The starting design was a nanobody (VHH) modelled against a DUF2283 domain-containing protein from an Actinomycetota bacterium. It sat across the target's N-terminal strand and C-terminal helix.

Target sequence: MQLELDREAGLAYLRRSNSLVSRTVEVSPSINADIDELGELVGIEIIDFHAELPADVLVESYGLDSVELGLLRSLSS

Starting nanobody: QVQLQESGGGLVQAGGSLRLSCAASGTSSSIFFTGWYRQAPGKERELVAGILDSGRTDYADSVKSRFTISRDNAKNTVYLQMNSLKPEDTAVYYCAALLLDPVSELYWGQGTQVTVSS

Co-folded model of the target and the binder:
């Protein structure tokens, strides 16, 4: 897992794989999920990492683990 | 390559205290995030406490007020002071870090065992 960070813009990208993005889903106004052809998560785009994190959806619908969730929560706090 | 070395684990009675250390080496980059995670047998690895380069801290609810994360920049070391330890705090504790780079992996230490006896 990698984090790509642009602190000036408040942008972050949590990357799970280097697969090509097939589609992007808006999870919340500040969070998008990138999905590959096989339906697997490529990464989570965070448009404003200071915004509230939709933790339940990220876990239930996109399979974020407790390591990733903890990291994202710390960034937004 | 970044290397993280944990130390300070051990066996302690309930109500006791331990101080964990995480020393970072092998990089010229500054560290953006340091976190202490723990994993008990059969459970997911969970964030216990985190500290950002800004000095902002975050804690899991289960350890809030009992644990304190701190950083000594001169030693490039992050500490976890664990007070009022309980048997449910028994786990392997892992240090993790992200560098202050545009792209960074999450780097892990090897872990240190903490065992709290009742």
């Amino acid at each position: 897992m990698q984090l790509e960070l642009d602190r000036e813009a408040g942008l972050a990208y949590l990357r799970r794989s280097n697969s090509l993005v097939s589609r992007t889903v808006e999870v919340s106004p500040s969070i998008n999920a990138d999905i590959d052809e096989l339906g697997e998560l490529v990464g989570i785009e965070i448009i404003d990492f200071h915004a509230e994190l939709p933790a339940d959806v990220l876990v239930e619908s996109y399979g974020l683990d407790s390591v990733e969730l903890g990291l994202l929560r710390s960034l937004s706090s | 390559q970044v290397q993280l070395q944990e130390s300070g684990g051990g066996l302690v009675q309930a109500g006791g205290s331990l101080r964990l250390s995480c020393a970072a080496s092998g990089t010229s980059s500054s560290i953006f995030f340091t976190g202490w995670y723990r994993q008990a047998p059969g459970k997911e690895r969970e964030l216990v406490a985190g500290i950002l380069d800004s000095g902002r801290t975050d804690y899991a609810d289960s350890v809030k007020s009992r644990f304190t994360i701190s950083r000594d920049n001169a030693k490039n070391t992050v500490y976890l002071q664990m007070n009022s330890l309980k048997p449910e705090d028994t786990a392997v504790y892992y240090c993790a870090a992200l560098l202050l780079d545009p792209v960074s992996e999450l780097y892990w230490g090897q872990g240190t065992q903490v065992t709290v006896s009742s």

Residues are numbered sequentially along each chain, not by an antibody scheme. CDR3 ran alongside the strand, with the backbones of Pro102 and Ser104 hydrogen-bonded to target Leu5 and Leu3. Nanobody Phe32, Phe33 and Leu98 covered leucines of the strand and helix, while framework residues met the helix around target Ser66 and Val67. In CDR2, Asp53 and Asp58 formed salt bridges with target Arg7 and Arg73. All structures and effects on binding described here were computed, not measured.

The first candidate, G50T+D53Y+D58Q, was predicted to weaken binding greatly. Nanobody Gly50 had only grazed target Ser74, so threonine added bulk beside the helix, while the other mutations removed the acids paired with target Arg7 and Arg73. The model could not place this candidate reliably, and the mutations' effects cannot be separated.

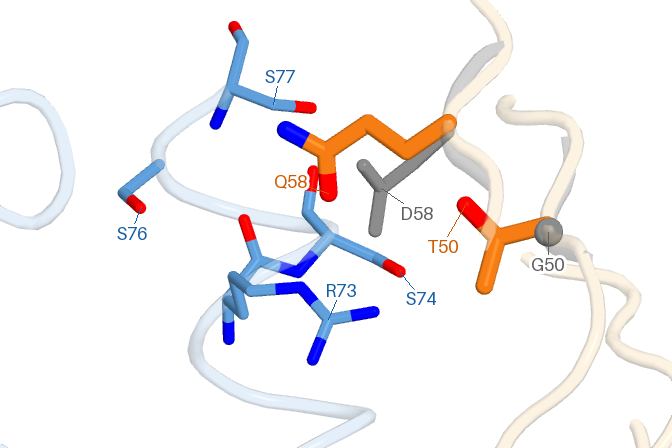
D58Q and G50T, overlaid on the earlier pose near target Arg73, Ser74 and Ser77, with old side chains gray, new ones orange and target residues blue. Dashes in these pictures mark polar contacts in a single prediction; the description keeps to bonds found in a majority of the models.

D53N alone was computed to be highly unfavorable. Asparagine is nearly the size of aspartate but lacks the charge needed for a salt bridge with target Arg7. No dependable pose emerged, suggesting that this charge helped anchor CDR2.

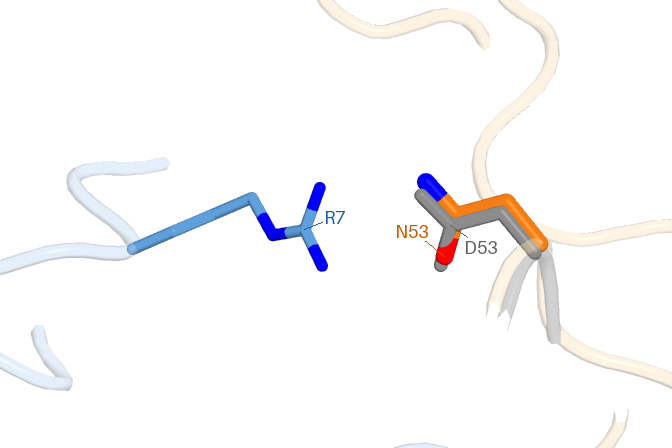
D53N, overlaid on the earlier pose beside target Arg7.

P102G was predicted to weaken binding. The CDR3 proline's backbone hydrogen bond to target Leu5 disappeared, and glycine merely brushed the strand. Its flexibility probably made the loop harder to hold in a pairing conformation.

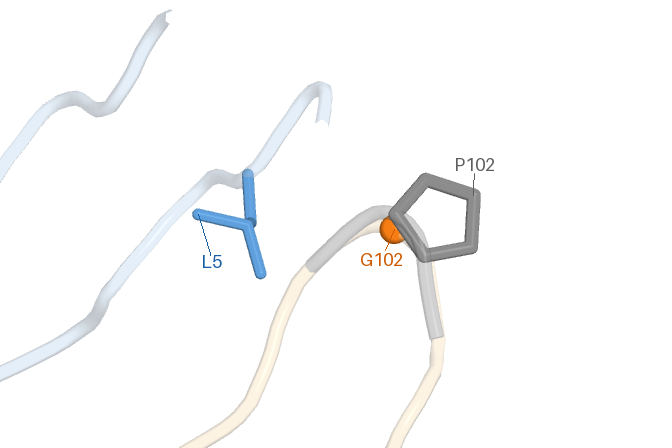
P102G beside target Leu5.

For R56H+S104L+L106Y, the prediction was severe damage. In CDR2, Arg56 had reached the backbone of target Ser77, which the shorter histidine might not. The other mutations enlarged CDR3 side chains facing target Leu3 and Met1. Without a credible pose, the cause remained unresolved.

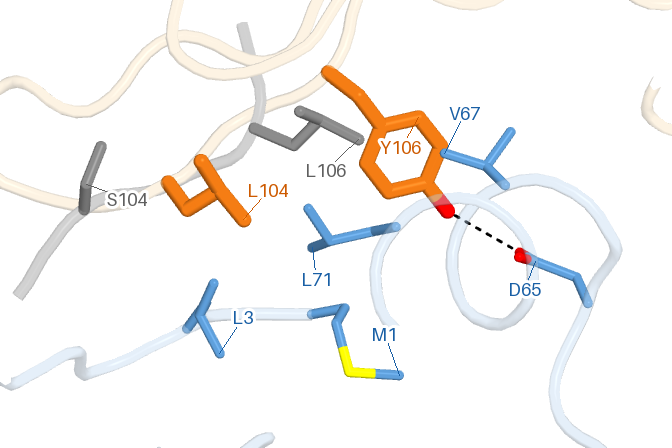
L106Y and S104L near target Met1, Leu3, Val67 and Leu71.

F32E+D58N+L106V was computed to be unfavorable and gave no reliable pose. It put an acid where CDR1 had touched target Leu5, Arg7 and Leu75, neutralized the partner of target Arg73, and shortened the side chain against target Met1. Charge beside leucines is a plausible cost, though it was not tested alone.

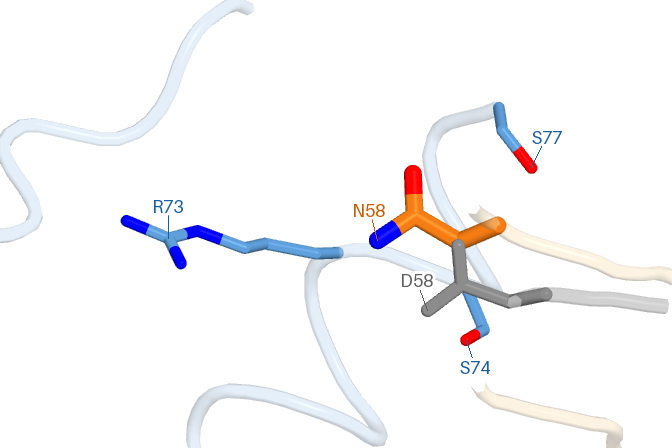
D58N near target Arg73, Ser74 and Ser77.

F33W was predicted to strengthen binding and became the running best. In CDR1, phenylalanine had rested against target Leu71 and Ser74. Tryptophan kept those contacts, reached Leu75 and hydrogen-bonded to Ser74, so its larger ring with an NH donor seems to suit this partly polar helix face. Nanobody Tyr37 and Glu105 also gained hydrogen bonds, to the target's Leu71 backbone and Gln2 respectively.

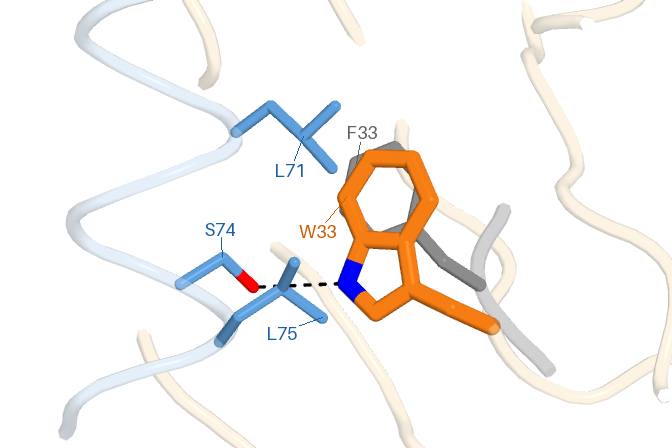
F33W against target Leu71, Ser74 and Leu75.

E105D, added to that design, was computed to be favorable and was carried forward. The shorter CDR3 acid kept the hydrogen bond to target Gln2 but no longer lay against it, and nanobody Phe32 gained contact with target Leu3. The loop may have settled better, although the contacts do not clearly explain the gain.

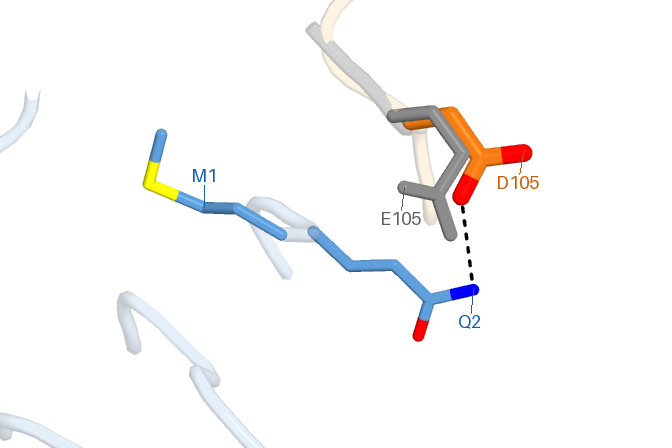
E105D near target Met1 and Gln2.

G50Q+L98F+L100F was predicted to be very damaging. All three mutations added bulk, facing target Ser74, the Leu3 and Leu71 pair, and Arg7 respectively. Crowding is a reasonable inference, but no trustworthy pose was available to locate it.

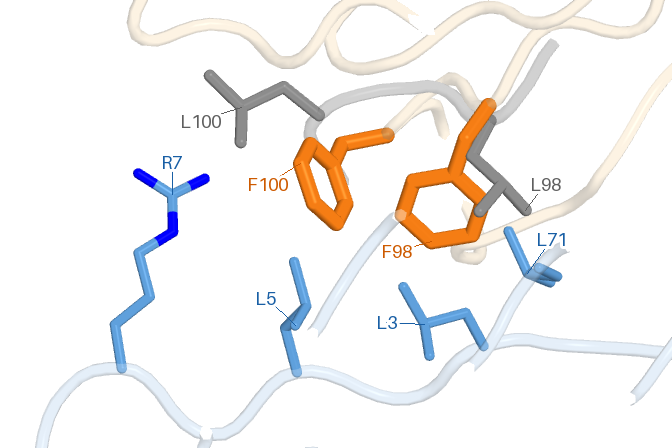
L98F and L100F, overlaid on the earlier pose near target Leu3, Leu5, Arg7 and Leu71.

A large predicted loss of binding followed from L100E+S104N+L106F. These CDR3 mutations replaced the leucine against target Arg7 with an acid and enlarged two residues whose backbones had bonded to target Leu3 and Met1. The model found no convincing placement, leaving their separate effects unknown.

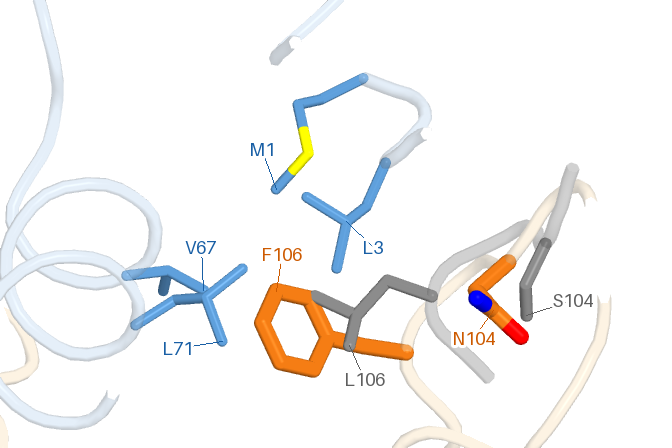
L106F and S104N near target Met1, Leu3, Val67 and Leu71.

G50V+D58G+P102I was predicted to weaken binding. Ile102 preserved the backbone bond to target Leu5, so that bond did not require proline. Val50 now met target Ser74, but Gly58 lost the contact that aspartate had made there. Nanobody Trp33 also lost its packing with target Ser74 and Leu75, and Phe32 with Leu3, suggesting that CDR1 had been displaced.

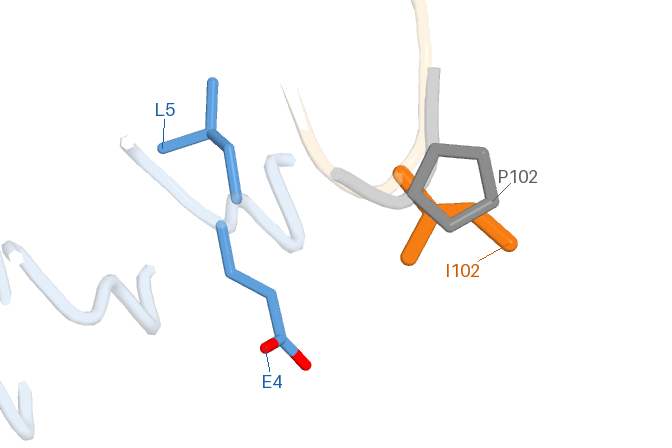
P102I beside target Glu4 and Leu5.

F32Y was predicted to be tolerated, with essentially no change, and was not retained. The ring still covered target Leu3 and Leu5, although it lost Leu75. Its new hydroxyl gained no hydrogen bond to the target.

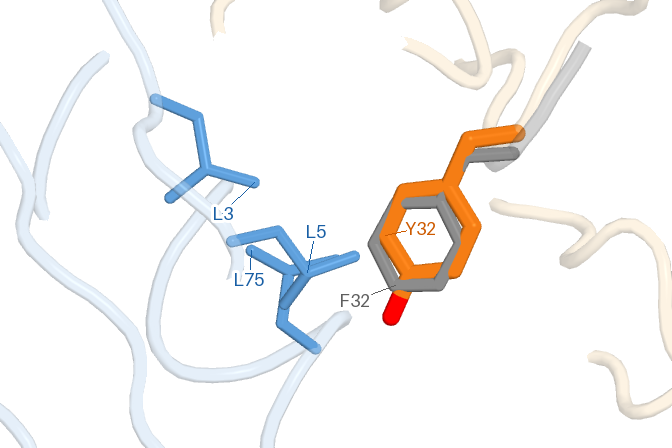
F32Y near target Leu3, Leu5 and Leu75.

W33L+L100E+D101L was computed to be strongly unfavorable. Leu33 touched only target Ser74, giving up tryptophan's hydrogen bond and its contacts with Leu71 and Leu75. Leu101 made no steady contact where aspartate had skimmed target Leu5. Nanobody Glu100 formed a salt bridge with target Arg7, and Asp58 regained one with Arg73, yet these apparently could not offset the losses.

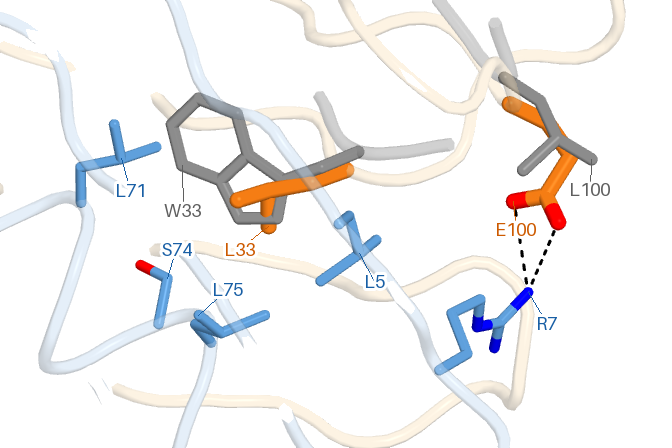
W33L and L100E near target Leu5, Arg7, Leu71, Ser74 and Leu75.

L98V was predicted to be damaging. This CDR3 leucine had spanned target Leu3 and Leu71, whereas valine reached only Leu3, and framework Glu44 lost its packing with target Ser66. Valine may have provided too little nonpolar volume between strand and helix.

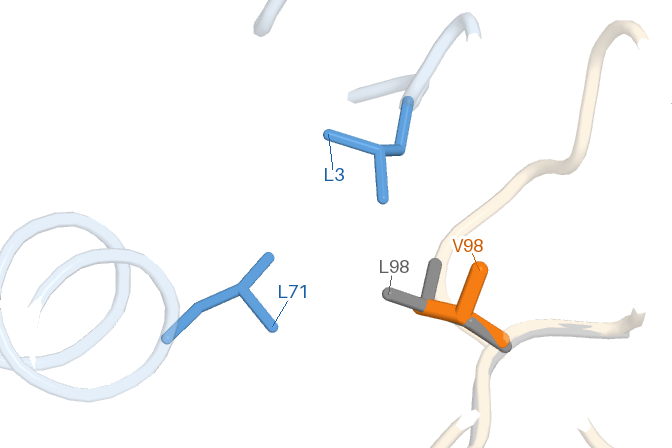
L98V near target Leu3 and Leu71.

F32Y+D58Y+L98I was predicted to be advantageous and became the running best. Asp58 had by then touched only target Ser74, while tyrosine lay along Arg73, Ser74 and Ser77. Tyr32 kept the contacts with target Leu3, Leu5 and Leu75. Ile98 retained leucine's volume but, like valine, touched only target Leu3, so reaching Leu71 was not essential. Broader helix coverage by Tyr58 is an appealing explanation, especially as F32Y alone had been neutral, but neither D58Y nor L98I was isolated.

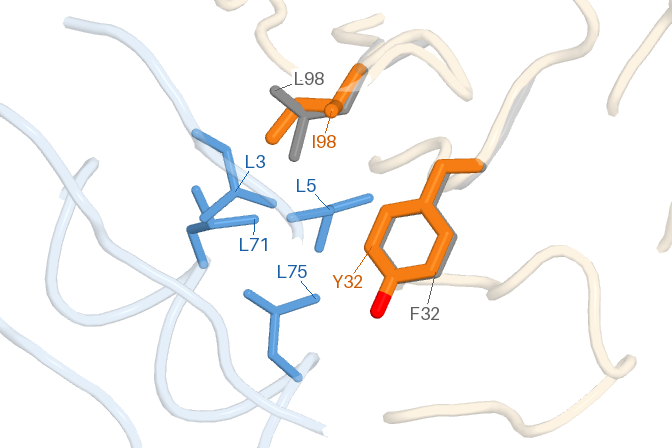
F32Y and L98I near target Leu3, Leu5, Leu71 and Leu75.

S104M was predicted to weaken binding sharply. Methionine kept serine's backbone bond to target Leu3 and added contacts with Leu3 and Leu5, and nanobody Val103 gained a bond to target Gln2. However, Tyr32 and Trp33 both lost target Leu75, and Leu100 lost target Arg7. The longer side chain probably wedged its neighbors away.

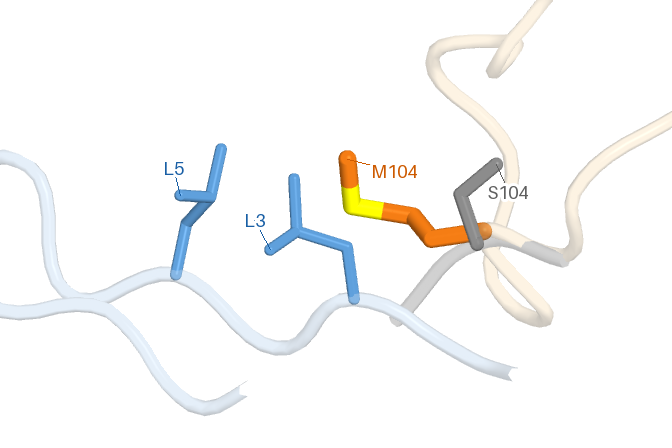
S104M beside target Leu3 and Leu5.

Y32M+W33L+S104L was computed to be highly unfavorable, and its placement was uncertain. It removed both CDR1 rings from the target's leucine patch and enlarged the residue paired with target Leu3. Either change could have contributed.

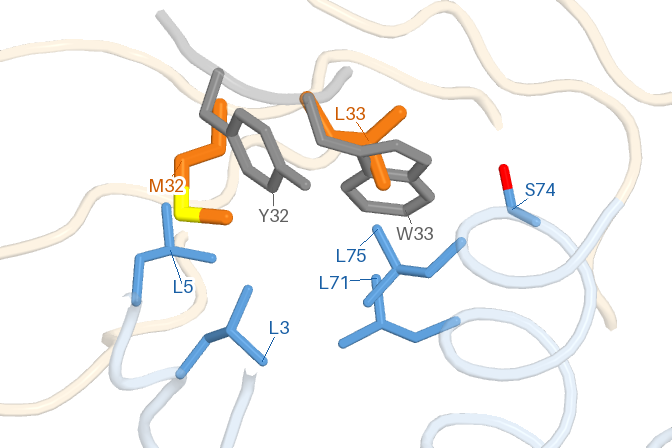
Y32M and W33L, overlaid on the earlier pose near target Leu3, Leu5, Leu71, Ser74 and Leu75.

S104Y was predicted to be severely damaging. Like methionine, tyrosine kept the backbone bond and pressed against target Leu3 and Leu5. Nanobody Tyr32 and Ile98 lost Leu3, Tyr32 picked up target Arg7, and Pro102 lost its backbone bond to Leu5. The new contacts again seemed to come at the expense of established ones.

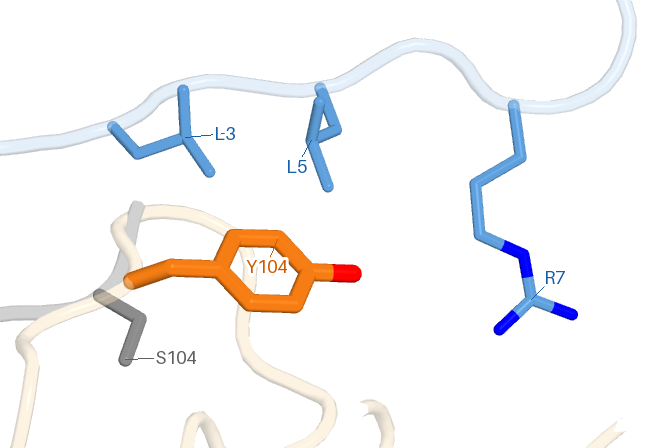
S104Y near target Leu3, Leu5 and Arg7.

Y32F+R56K+S104L was predicted to weaken binding greatly and yielded no dependable pose. Y32F undid a mutation that had been neutral alone. Lysine kept the charge of Arg56 but lacked the guanidinium group suited to bonding with the backbones of target Leu75 and Ser77. The single mutations at position 104 make S104L a likely contributor, without clearing R56K.

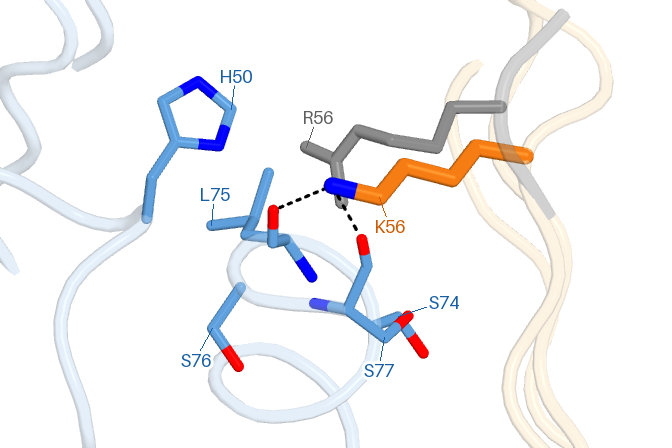
R56K near target His50, Ser74, Leu75, Ser76 and Ser77.

The best design overall carried F32Y+F33W+D58Y+L98I+E105D. It was predicted to bind far better than the starting nanobody, with a confidently modelled interface.

Final nanobody: QVQLQESGGGLVQAGGSLRLSCAASGTSSSIYWTGWYRQAPGKERELVAGILDSGRTYYADSVKSRFTISRDNAKNTVYLQMNSLKPEDTAVYYCAAILLDPVSDLYWGQGTQVTVSS

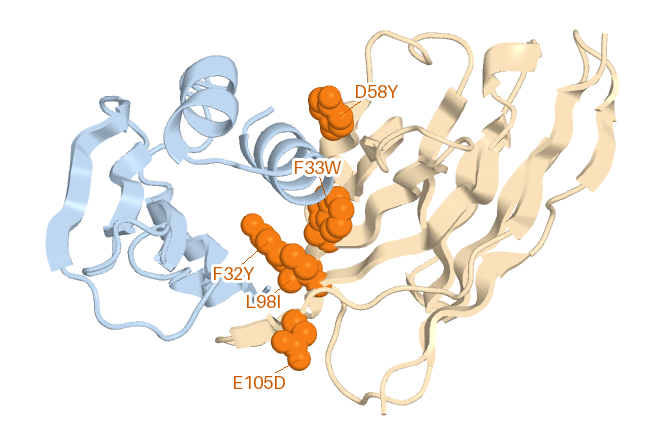
The whole final complex, with the target pale blue, the nanobody pale orange and side chains that differ from the start shown as orange spheres.

For this target, the predictions favor a binder that pairs with the strand while covering the neighboring helix. Nanobody positions 102, 104 and 106 supply backbone bonds to target Leu5, Leu3 and Met1. Proline is preferred to glycine at 102, serine to larger residues at 104, and aspartate to glutamate at 105, facing target Gln2. The target's leucine patch is best served by an aromatic ring at 32, tryptophan at 33, and leucine or isoleucine at 98.

Along the helix, the favored design places Tyr58 against target Arg73, Ser74 and Ser77, with Arg56 bonding to the backbone at the chain's end. Framework Tyr37, Glu44, Arg45, Leu47 and Trp108 hold the helix's first turns, although their importance was not tested. Asp53 is worth keeping because neutralizing it was very costly in the starting design, even though its salt bridge was not among the final contacts.

The predictions argue against enlarging position 104 or shrinking 98 to valine and, less directly, against enlarging Gly50 or removing the CDR1 rings. An extra contact or salt bridge is not expected to help if it comes at the cost of the surrounding fit.